Single edits to an antibody Fv modelled against DsrB

The starting design is an antibody Fv, made of a heavy and a light variable domain, and its target is the protein DsrB from Enterobacterales. The model cannot place this Fv on the target with any confidence. All structures and changes in binding described here come from computation, and none is measured.

Target sequence: MKLHERVTVKTDGGPRRIGTIQAIEEFSEGVMYLVALDEYPTGIWFFNETSHPDGIFVEPLTEPAK

Starting design: VH: QVQLQESGPGLVKPSETLSLTCTVSGGSIGFGALYWGWIRQPPGKGLEWIGSINASGSTNYNPSLKSRVTISVDTSKNQFSLKMNSMTAADTAVYYCARELEVDFDGSLDRLSYLFNYWGQGTLVTVSS VL: QSALTQPPSVSGAPGQRVAISCTGSSANIGAGNYVHWYQQLPRTAPKLLIYGNYRRASGVPDRFSGSQSGTSASLVITGLQPEDEADYFCQSQDSSTGELVFGTGTKVTVL

The two are predicted to dock like this:
């Protein structure tokens, strides 16, 4: 995932929230994304933990067709 | 890579005001989702959070210091600053500036966590007559 | 004042295991707030070591690990190396005040 890409973010059991990547920080165990959520445009950092499937919070927004 | 550098006088007289500036390079302080913090460490002792600020000017202060601390940001100079009034010998310490992240580790959006992932080298401030 | 309690010092021989406790209260770690750890080598600034209770910062060897249970956290160093001689600080936050709180610090000595 890259800067300014539209993404979805897993939050507390509800529908995934849509946002935009504003910054990316690489760590030894994964990647931290600053995401400006549409509902929270100031942004929050979310962490995708590489070695744990349940630790993936940020995913690309899936387009219906090309 | 983001780098932070503290600057200001190393000697302050009792009752006077400390004024420190942190210059940020390798990244923009105007990036609105980041916080910038001040932390101090008396010689041979532990770390104490003083306060934090973001690019929009929103601040959070240590309650024990709040009455005499002001943190400000100047996005055009890529700097943020600390003023601390009524300095005493107990305020002698190394003063650090740091970049602070606001993180949601569990998707709650309610339990945000704050951590300091880049630090300046620190500047010693001695309060002495 | 609000601080997380750590032992003042711990020591071990090269290759040994040392553990550093970080004891908080129901208002900070016990409220479910995350714990971060910083390493401070002699005469240098602190640097982020462990974040979010157990996650290693970039470049941190896997001999460093963190955990949290109840109102306390722990940093464990296995395979202790001479370069691990440093001060270690935990950090969390107080849920009632929003204050960011550091531990009292632990000096690790390698024998």
């Amino acid at each position: 995932m890259k800067l300014h890409e539209r993404v979805t973010v897993k939050t507390d059991g509800g529908p995934r929230r849509i946002g935009t990547i504003q910054a990316i920080e690489e760590f030894s165990e994964g990647v931290m994304y600053l995401v400006a959520l549409d509902e929270y445009p100031t942004g929050i950092w979310f962490f995708n933990e590489t070695s744990h499937p349940d630790g993936i919070f940020v995913e690309p927004l899936t387009e219906p067709a090309k | 890579q983001v780098q932070l550098q503290e600057s200001g006088p190393g000697l302050v007289k009792p009752s006077e005001t400390l004024s420190l500036t942190c210059t940020v390079s390798g990244g923009s302080i105007g990036f609105g989702a980041l916080y910038w913090g001040w932390i101090r460490q008396p010689p041979g002792k532990g770390l104490e959070w003083i306060g934090s600020i973001n690019a929009s000017g929103s601040t959070n202060y240590n309650p024990s210091l709040k009455s005499r601390v002001t943190i400000s940001v100047d996005t055009s100079k890529n700097q943020f600053s600390l003023k601390m009034n009524s300095m005493t010998a107990a305020d002698t310490a190394v003063y650090y500036c740091a970049r602070e992240l606001e993180v949601d580790f569990d998707g709650s959006l309610d339990r945000l966590s704050y951590l300091f992932n880049y630090w300046g080298q620190g500047t010693l401030v001695t309060v002495s007559s | 004042q609000s601080a997380l309690t750590q032992p003042p010092s711990v020591s071990g021989a090269p290759g040994q295991r040392v553990a550093i406790s970080c004891t908080g209260s129901s208002a900070n770690i016990g409220a479910g707030n995350y714990v971060h750890w910083y390493q401070q080598l002699p005469r240098t600034a602190p640097k982020l070591l462990i974040y979010g209770n157990y996650r290693r910062a970039s470049g941190v060897p896997d001999r460093f690990s963190g955990s949290q249970s109840g109102t306390s956290a722990s940093l464990v160093i296995t395979g202790l190396q001479p370069e691990d001689e440093a001060d270690y600080f935990c950090q969390s936050q107080d849920s009632s005040t929003g204050e960011l709180v550091f531990g009292t610090g632990t000096k690790v000595t390698v024998l």

Residues are numbered sequentially along each chain, without an antibody numbering scheme. Binder residues are labelled heavy or light, and each mutant is a single edit to the best design so far.

1. Heavy E102->R replaces an acidic side chain in CDR-H3 with a basic one. With the starting pose uncertain, the glutamate has no contacts that can be assigned. In a word, the prediction for this edit is better, and the mutant becomes the best design so far. The Fv now takes a defined position, with heavy R102 making a backbone-to-backbone hydrogen bond to W45 in a target strand. That bond does not need an arginine side chain, so the benefit may be indirect. The target has more acidic than basic residues, and the charge reversal could ease the approach of the loop.

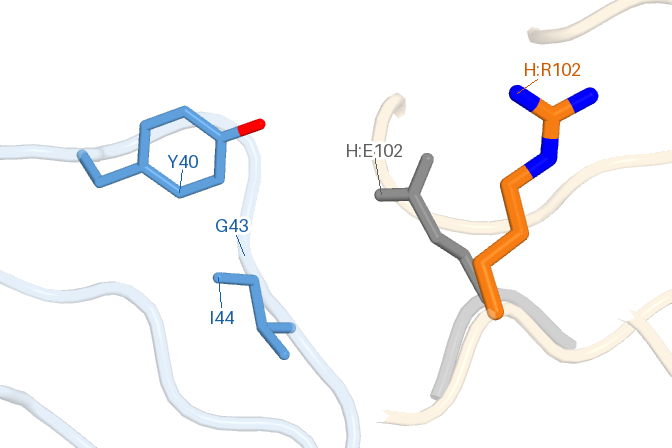
Heavy E102->R is shown with target Y40, G43 and I44, with the old side chain in gray, the new one in orange and the target residues in blue. Each close-up shows one of several predicted models, with close polar atoms joined by dashes; only those that persist from model to model count as bonds in the text.

2. Heavy V103->F puts an aromatic ring at the next CDR-H3 position, where the valine rests against target M32 and W45. This mutant is predicted to bind far worse, and the edit is dropped. The model no longer finds a reliable placement for the Fv. A likely reading is that the space beside these strand residues suits a short, branched side chain and cannot take a ring.

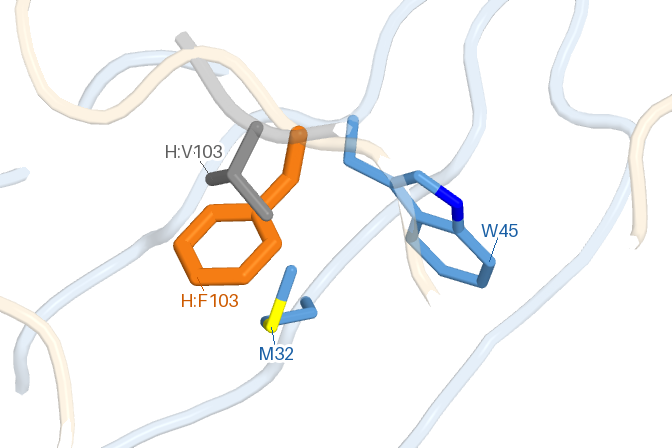
Heavy V103->F is shown with target M32 and W45.

3. Heavy L101->V shortens a CDR-H3 side chain that lies against target W45. The mutant's computed affinity is lower than that of the best design so far, so leucine stays. The valine still reaches W45, and contacts appear between heavy A33 and target T42 and between heavy L112 and target I44. These changes do not account for the decline, although the longer leucine may fill the space beside the tryptophan more completely.

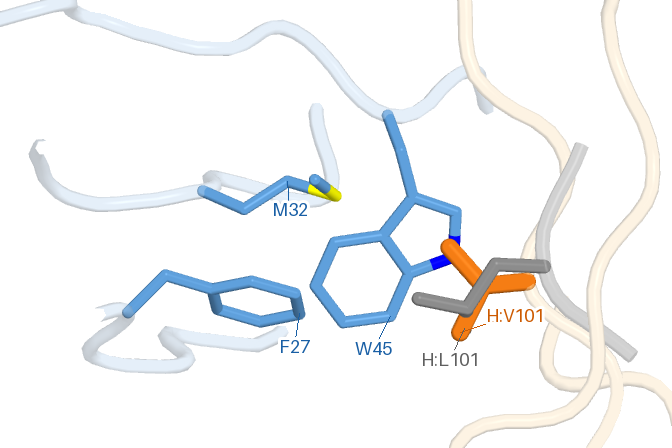
Heavy L101->V is shown with target F27, M32 and W45.

4. Heavy S108->G removes a small CDR-H3 side chain from a position that only grazes D12 in a target loop. Under this edit the interface is expected to weaken, and the serine is kept. The pose becomes uncertain, which so marginal a contact hardly explains. The edit places a second glycine directly after heavy G107, and the added flexibility may make the loop less likely to hold its binding shape.

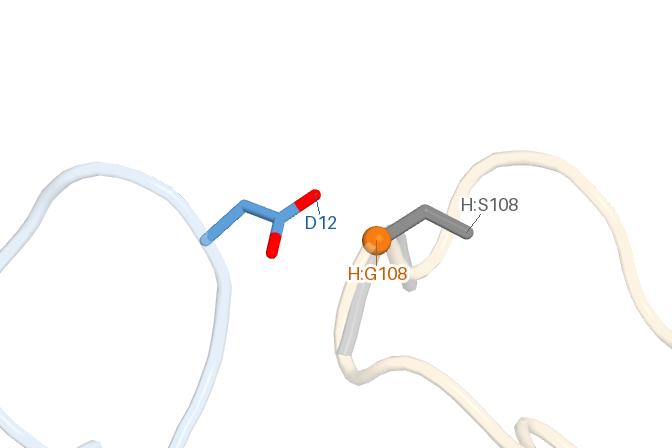
Heavy S108->G is shown with target D12.

5. Heavy V103->M offers a longer, flexible side chain in place of the CDR-H3 valine that contacts target M32 and W45. With methionine in place, the modelled binder underperforms the best design so far and is set aside. Again the Fv has no dependable pose. The penalty is smaller than with phenylalanine, perhaps because methionine can bend, but both results suggest that a hydrophobic side chain here must also be compact.

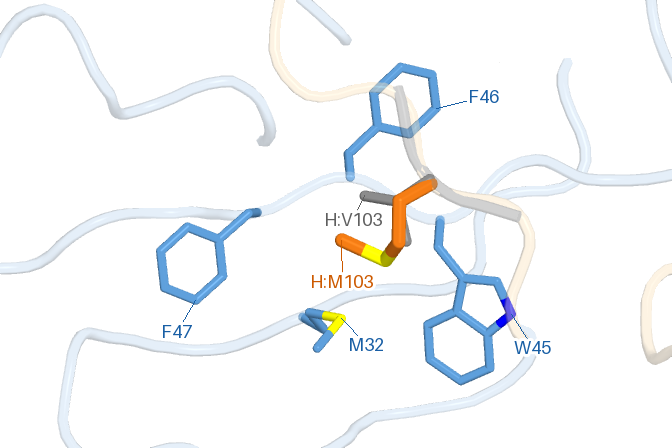
Heavy V103->M is shown with target M32, W45, F46 and F47.

6. Heavy A33->Y enlarges a CDR-H1 residue that touches target L34 and G43 and shares a backbone hydrogen bond with target T42. The predicted association is on par with that of the best design so far, which is retained. The tyrosine spreads over target Q22, L34, A36, P41 and T42, without the backbone bond. Heavy R99 gains contact with target E25, and heavy L112 with target I44. However, heavy F105 leaves target F47, and light Y54 loses its hydrogen bond to target E49. There is evidently room for the ring, but the gains and losses seem to cancel.

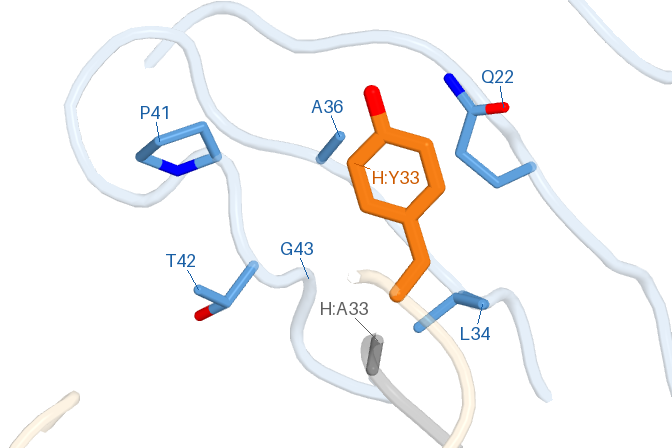
Heavy A33->Y is shown with target Q22, L34, A36, P41, T42 and G43.

7. Heavy G107->I adds a branched side chain to a CDR-H3 glycine whose backbone is hydrogen-bonded to that of target D12. The computed verdict, in a word, is worse, and the glycine remains. The mutant cannot be docked with confidence. Glycine allows close backbone approach and conformations that isoleucine resists, and either property could be needed for pairing with this target loop.

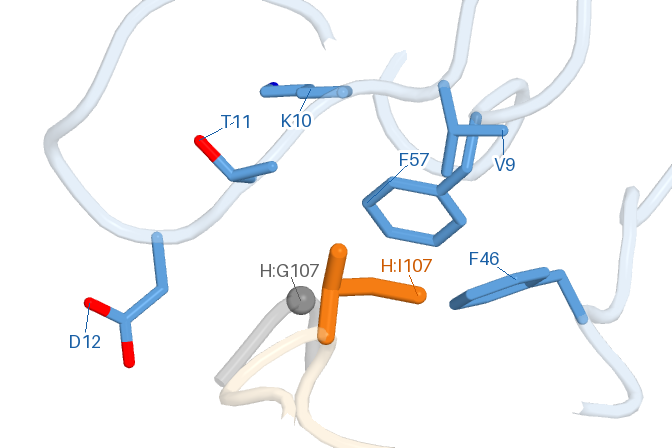
Heavy G107->I is shown with target K10, T11, D12, F46 and F57.

8. Light Y51->R changes a framework tyrosine that sits against target F27, M32 and F47. For this mutant the modelled interface binds worse, and the edit is not carried forward. The arginine keeps contact with both phenylalanines but not with M32. Heavy F105 also loses target F47, and the backbone hydrogen bonds linking light R56 and A57 to target S28 disappear. A flat aromatic ring probably suits this nonpolar patch better than a flexible, charged chain, and it may help to seat the neighboring loops.

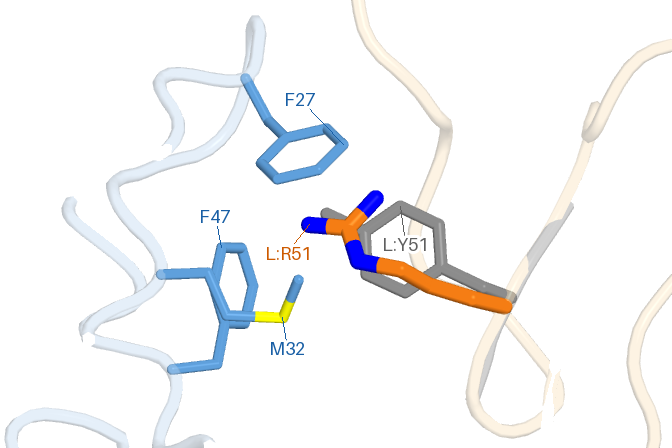
Light Y51->R is shown with target F27, M32 and F47.

9. Light Y54->K places a positive charge in CDR-L2, where the tyrosine forms a hydrogen bond to target E49. The predicted affinity is about the same as that of the best design so far, and the tyrosine is kept. The lysine forms no salt bridge with E49 and only brushes target E29. The original hydrogen bond therefore seems to contribute little, as is common for polar contacts that compete with water.

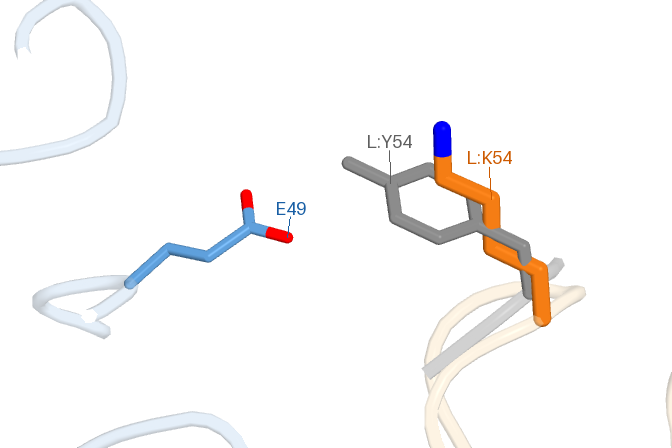
Light Y54->K is shown with target E49.

10. Heavy L112->P introduces proline at a CDR-H3 position that makes only slight contact with target I44. The interface is predicted to become weaker, so the edit is discarded. No trustworthy pose remains. Proline restricts the backbone and removes its amide hydrogen, so a distorted loop is a more plausible cause than the loss of the leucine's contact.

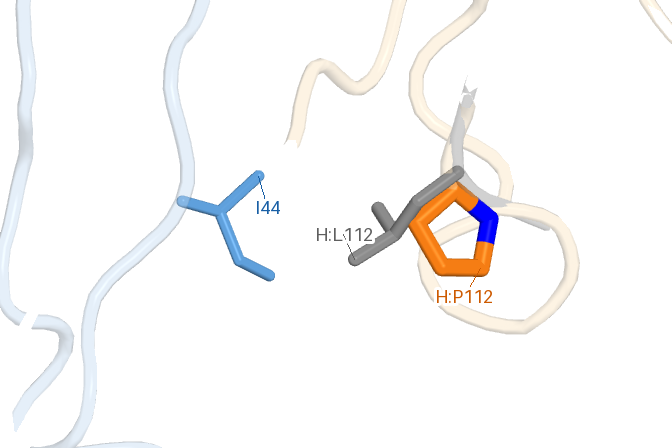
Heavy L112->P is shown with target I44.

11. Heavy R102->F exchanges the CDR-H3 arginine, whose backbone bonds to that of target W45, for an aromatic residue. In the model this mutant falls short of the best design so far, and the arginine stays. The phenylalanine preserves the backbone bond and adds contact with target I44, while heavy F105 loses target F47. The ring may shift the loop at a cost further along it. Since arginine outranks both glutamate and phenylalanine here, its positive charge may also be useful.

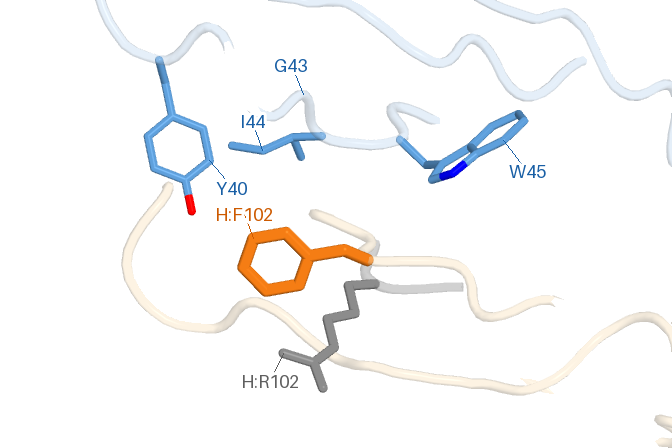
Heavy R102->F is shown with target Y40, G43, I44 and W45.

12. Light R55->L puts a nonpolar side chain in CDR-L2, in place of an arginine that contacts target F47 and forms a salt bridge with target E49. The computed association is strongly favored over that of the best design so far, and this mutant takes its place. The leucine lies against target E29, F47 and E49. Across the interface, heavy F31 in CDR-H1 gains target Q22, A23 and L34, while heavy A33 leaves target G43 and heavy R102 loses its backbone bond to target W45. These distant changes suggest that the whole Fv settles a little differently. Covering F47 and the nonpolar stems of the glutamates with leucine appears to be worth more than the salt bridge.

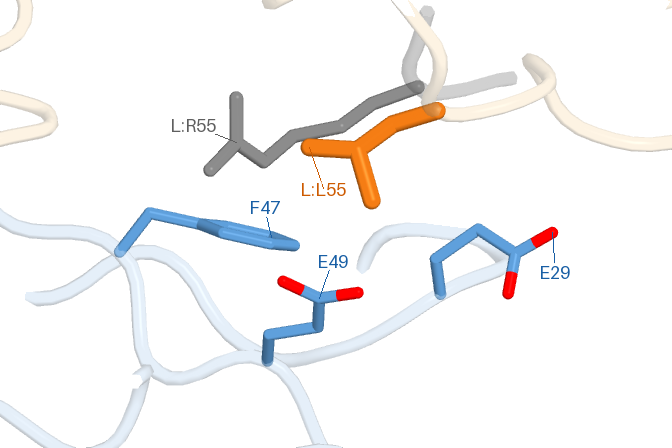
Light R55->L is shown with target E29, F47 and E49.

13. Light Y54->R alters the adjacent CDR-L2 tyrosine, which now both rests against target E49 and forms a hydrogen bond to it. The prediction is best summed up as neutral, and the edit is not adopted. The arginine makes a salt bridge with E49, but heavy F31 loses target Q22 and L34. Tyrosine, lysine and arginine have now given similar results, suggesting a tolerant position where positive charge brings no net advantage.

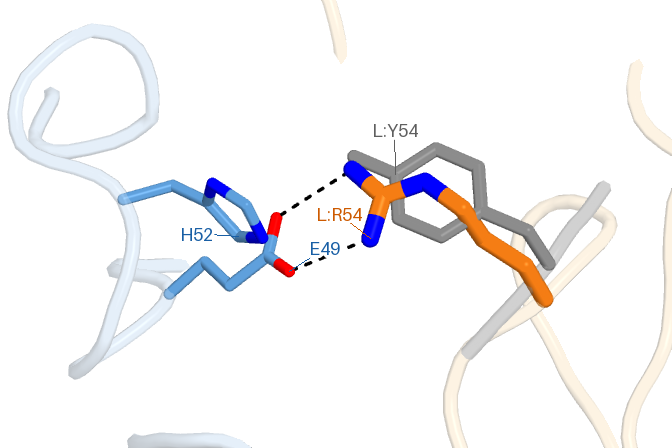
Light Y54->R is shown with target E49 and H52.

14. Heavy F105->Y adds a hydroxyl to the CDR-H3 ring that lies against target M32 and F47. The resulting Fv is predicted to bind far worse, and the phenylalanine is retained. The tyrosine loses both partners and makes only glancing contact with target F57. Heavy F31 also comes away from target Q22, A23 and L34, although heavy A33 regains target G43. The nonpolar site probably offers neither room nor a hydrogen-bond partner for the hydroxyl, so the ring is displaced.

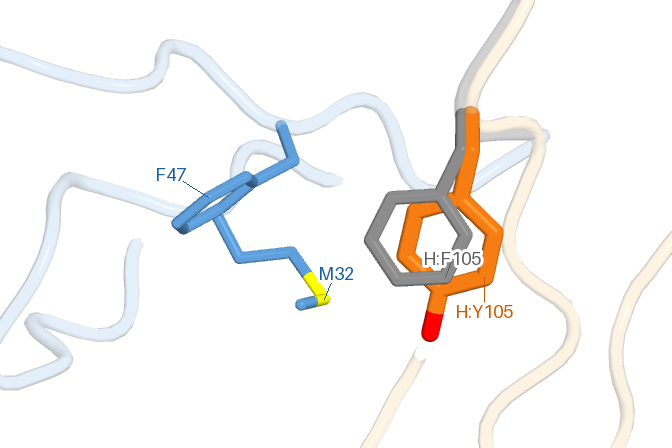
Heavy F105->Y is shown with target M32 and F47.

15. Heavy L109->A trims a CDR-H3 leucine that contacts target T11, R17 and F46. The modelled affinity is much lower than that of the best design so far, so the edit is rejected. The alanine only skims target R17 and I44. Heavy F31 loses target A23 and L34, and heavy L101 loses target F27. The leucine seems to anchor this part of the loop, and a methyl group is probably too small to fill its site.

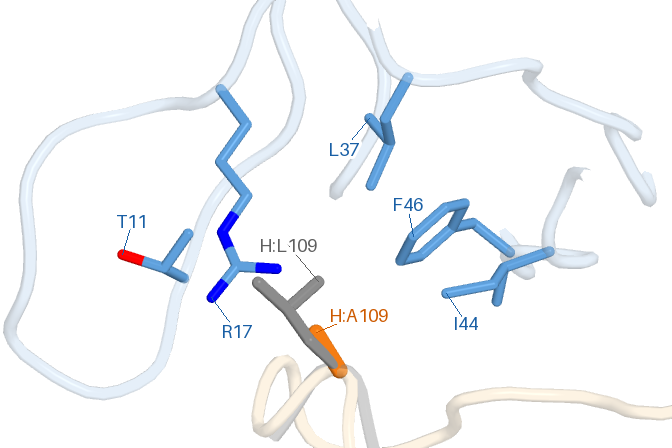
Heavy L109->A is shown with target T11, R17, L37, I44 and F46.

16. Light L55->P substitutes proline for the CDR-L2 leucine that touches target E29, F47 and E49. With this edit the interface is expected to be weaker, and leucine is kept. The proline contacts F47 alone, while light R56 picks up a nonpolar contact with target E29. Nonpolar character alone thus seems insufficient here: proline lacks the reach of leucine and may also constrain the loop.

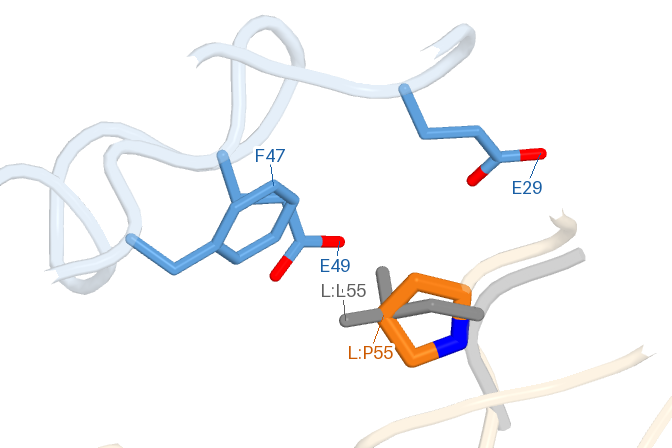
Light L55->P is shown with target E29, F47 and E49.

The best design overall is mutant 12, which carries heavy E102->R and light R55->L. It is predicted to bind far better than the starting design, and its interface is modelled with confidence.

Final design: VH: QVQLQESGPGLVKPSETLSLTCTVSGGSIGFGALYWGWIRQPPGKGLEWIGSINASGSTNYNPSLKSRVTISVDTSKNQFSLKMNSMTAADTAVYYCARELRVDFDGSLDRLSYLFNYWGQGTLVTVSS VL: QSALTQPPSVSGAPGQRVAISCTGSSANIGAGNYVHWYQQLPRTAPKLLIYGNYLRASGVPDRFSGSQSGTSASLVITGLQPEDEADYFCQSQDSSTGELVFGTGTKVTVL

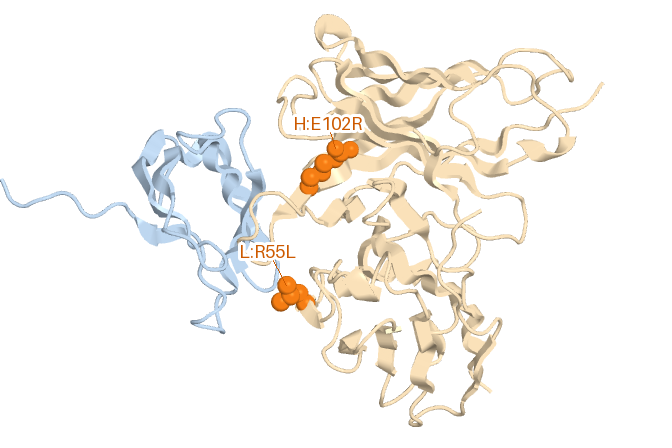
The whole final complex is shown with the target in pale blue, the binder in pale orange and the side chains that differ from the start as orange spheres.

The predictions favor a binder that covers the target's nonpolar strand residues, chiefly F27, M32, W45, F46 and F47, with closely fitting side chains. CDR-H3 carries much of this interface, with leucine preferred at heavy 101, a compact valine at heavy 103, phenylalanine without a hydroxyl at heavy 105 and a full-sized leucine at heavy 109. The light chain completes the patch with aromatic Y51 and aliphatic L55. The models also favor arginine at heavy 102, and the glycine at heavy 107 that pairs with the backbone of target D12.

Other contacts in the final model involve positions that are not edited here. Heavy F31 lies against target Q22, A23 and L34, heavy D104 bonds to the backbone of target W45, and heavy R99 and light R56 form salt bridges with target E25 and E29, respectively. Heavy 33 and light 54 tolerate the replacements tried, without predicted gain.

The predictions disfavor extra bulk at heavy 103, shorter side chains at heavy 101 and 109, and charged or polar groups pressed into the patch around target M32 and F47. They also disfavor edits likely to change loop shape, such as isoleucine at heavy 107, glycine at heavy 108 and proline at heavy 112 or light 55. Near target E49, they favor a good nonpolar fit over a salt bridge.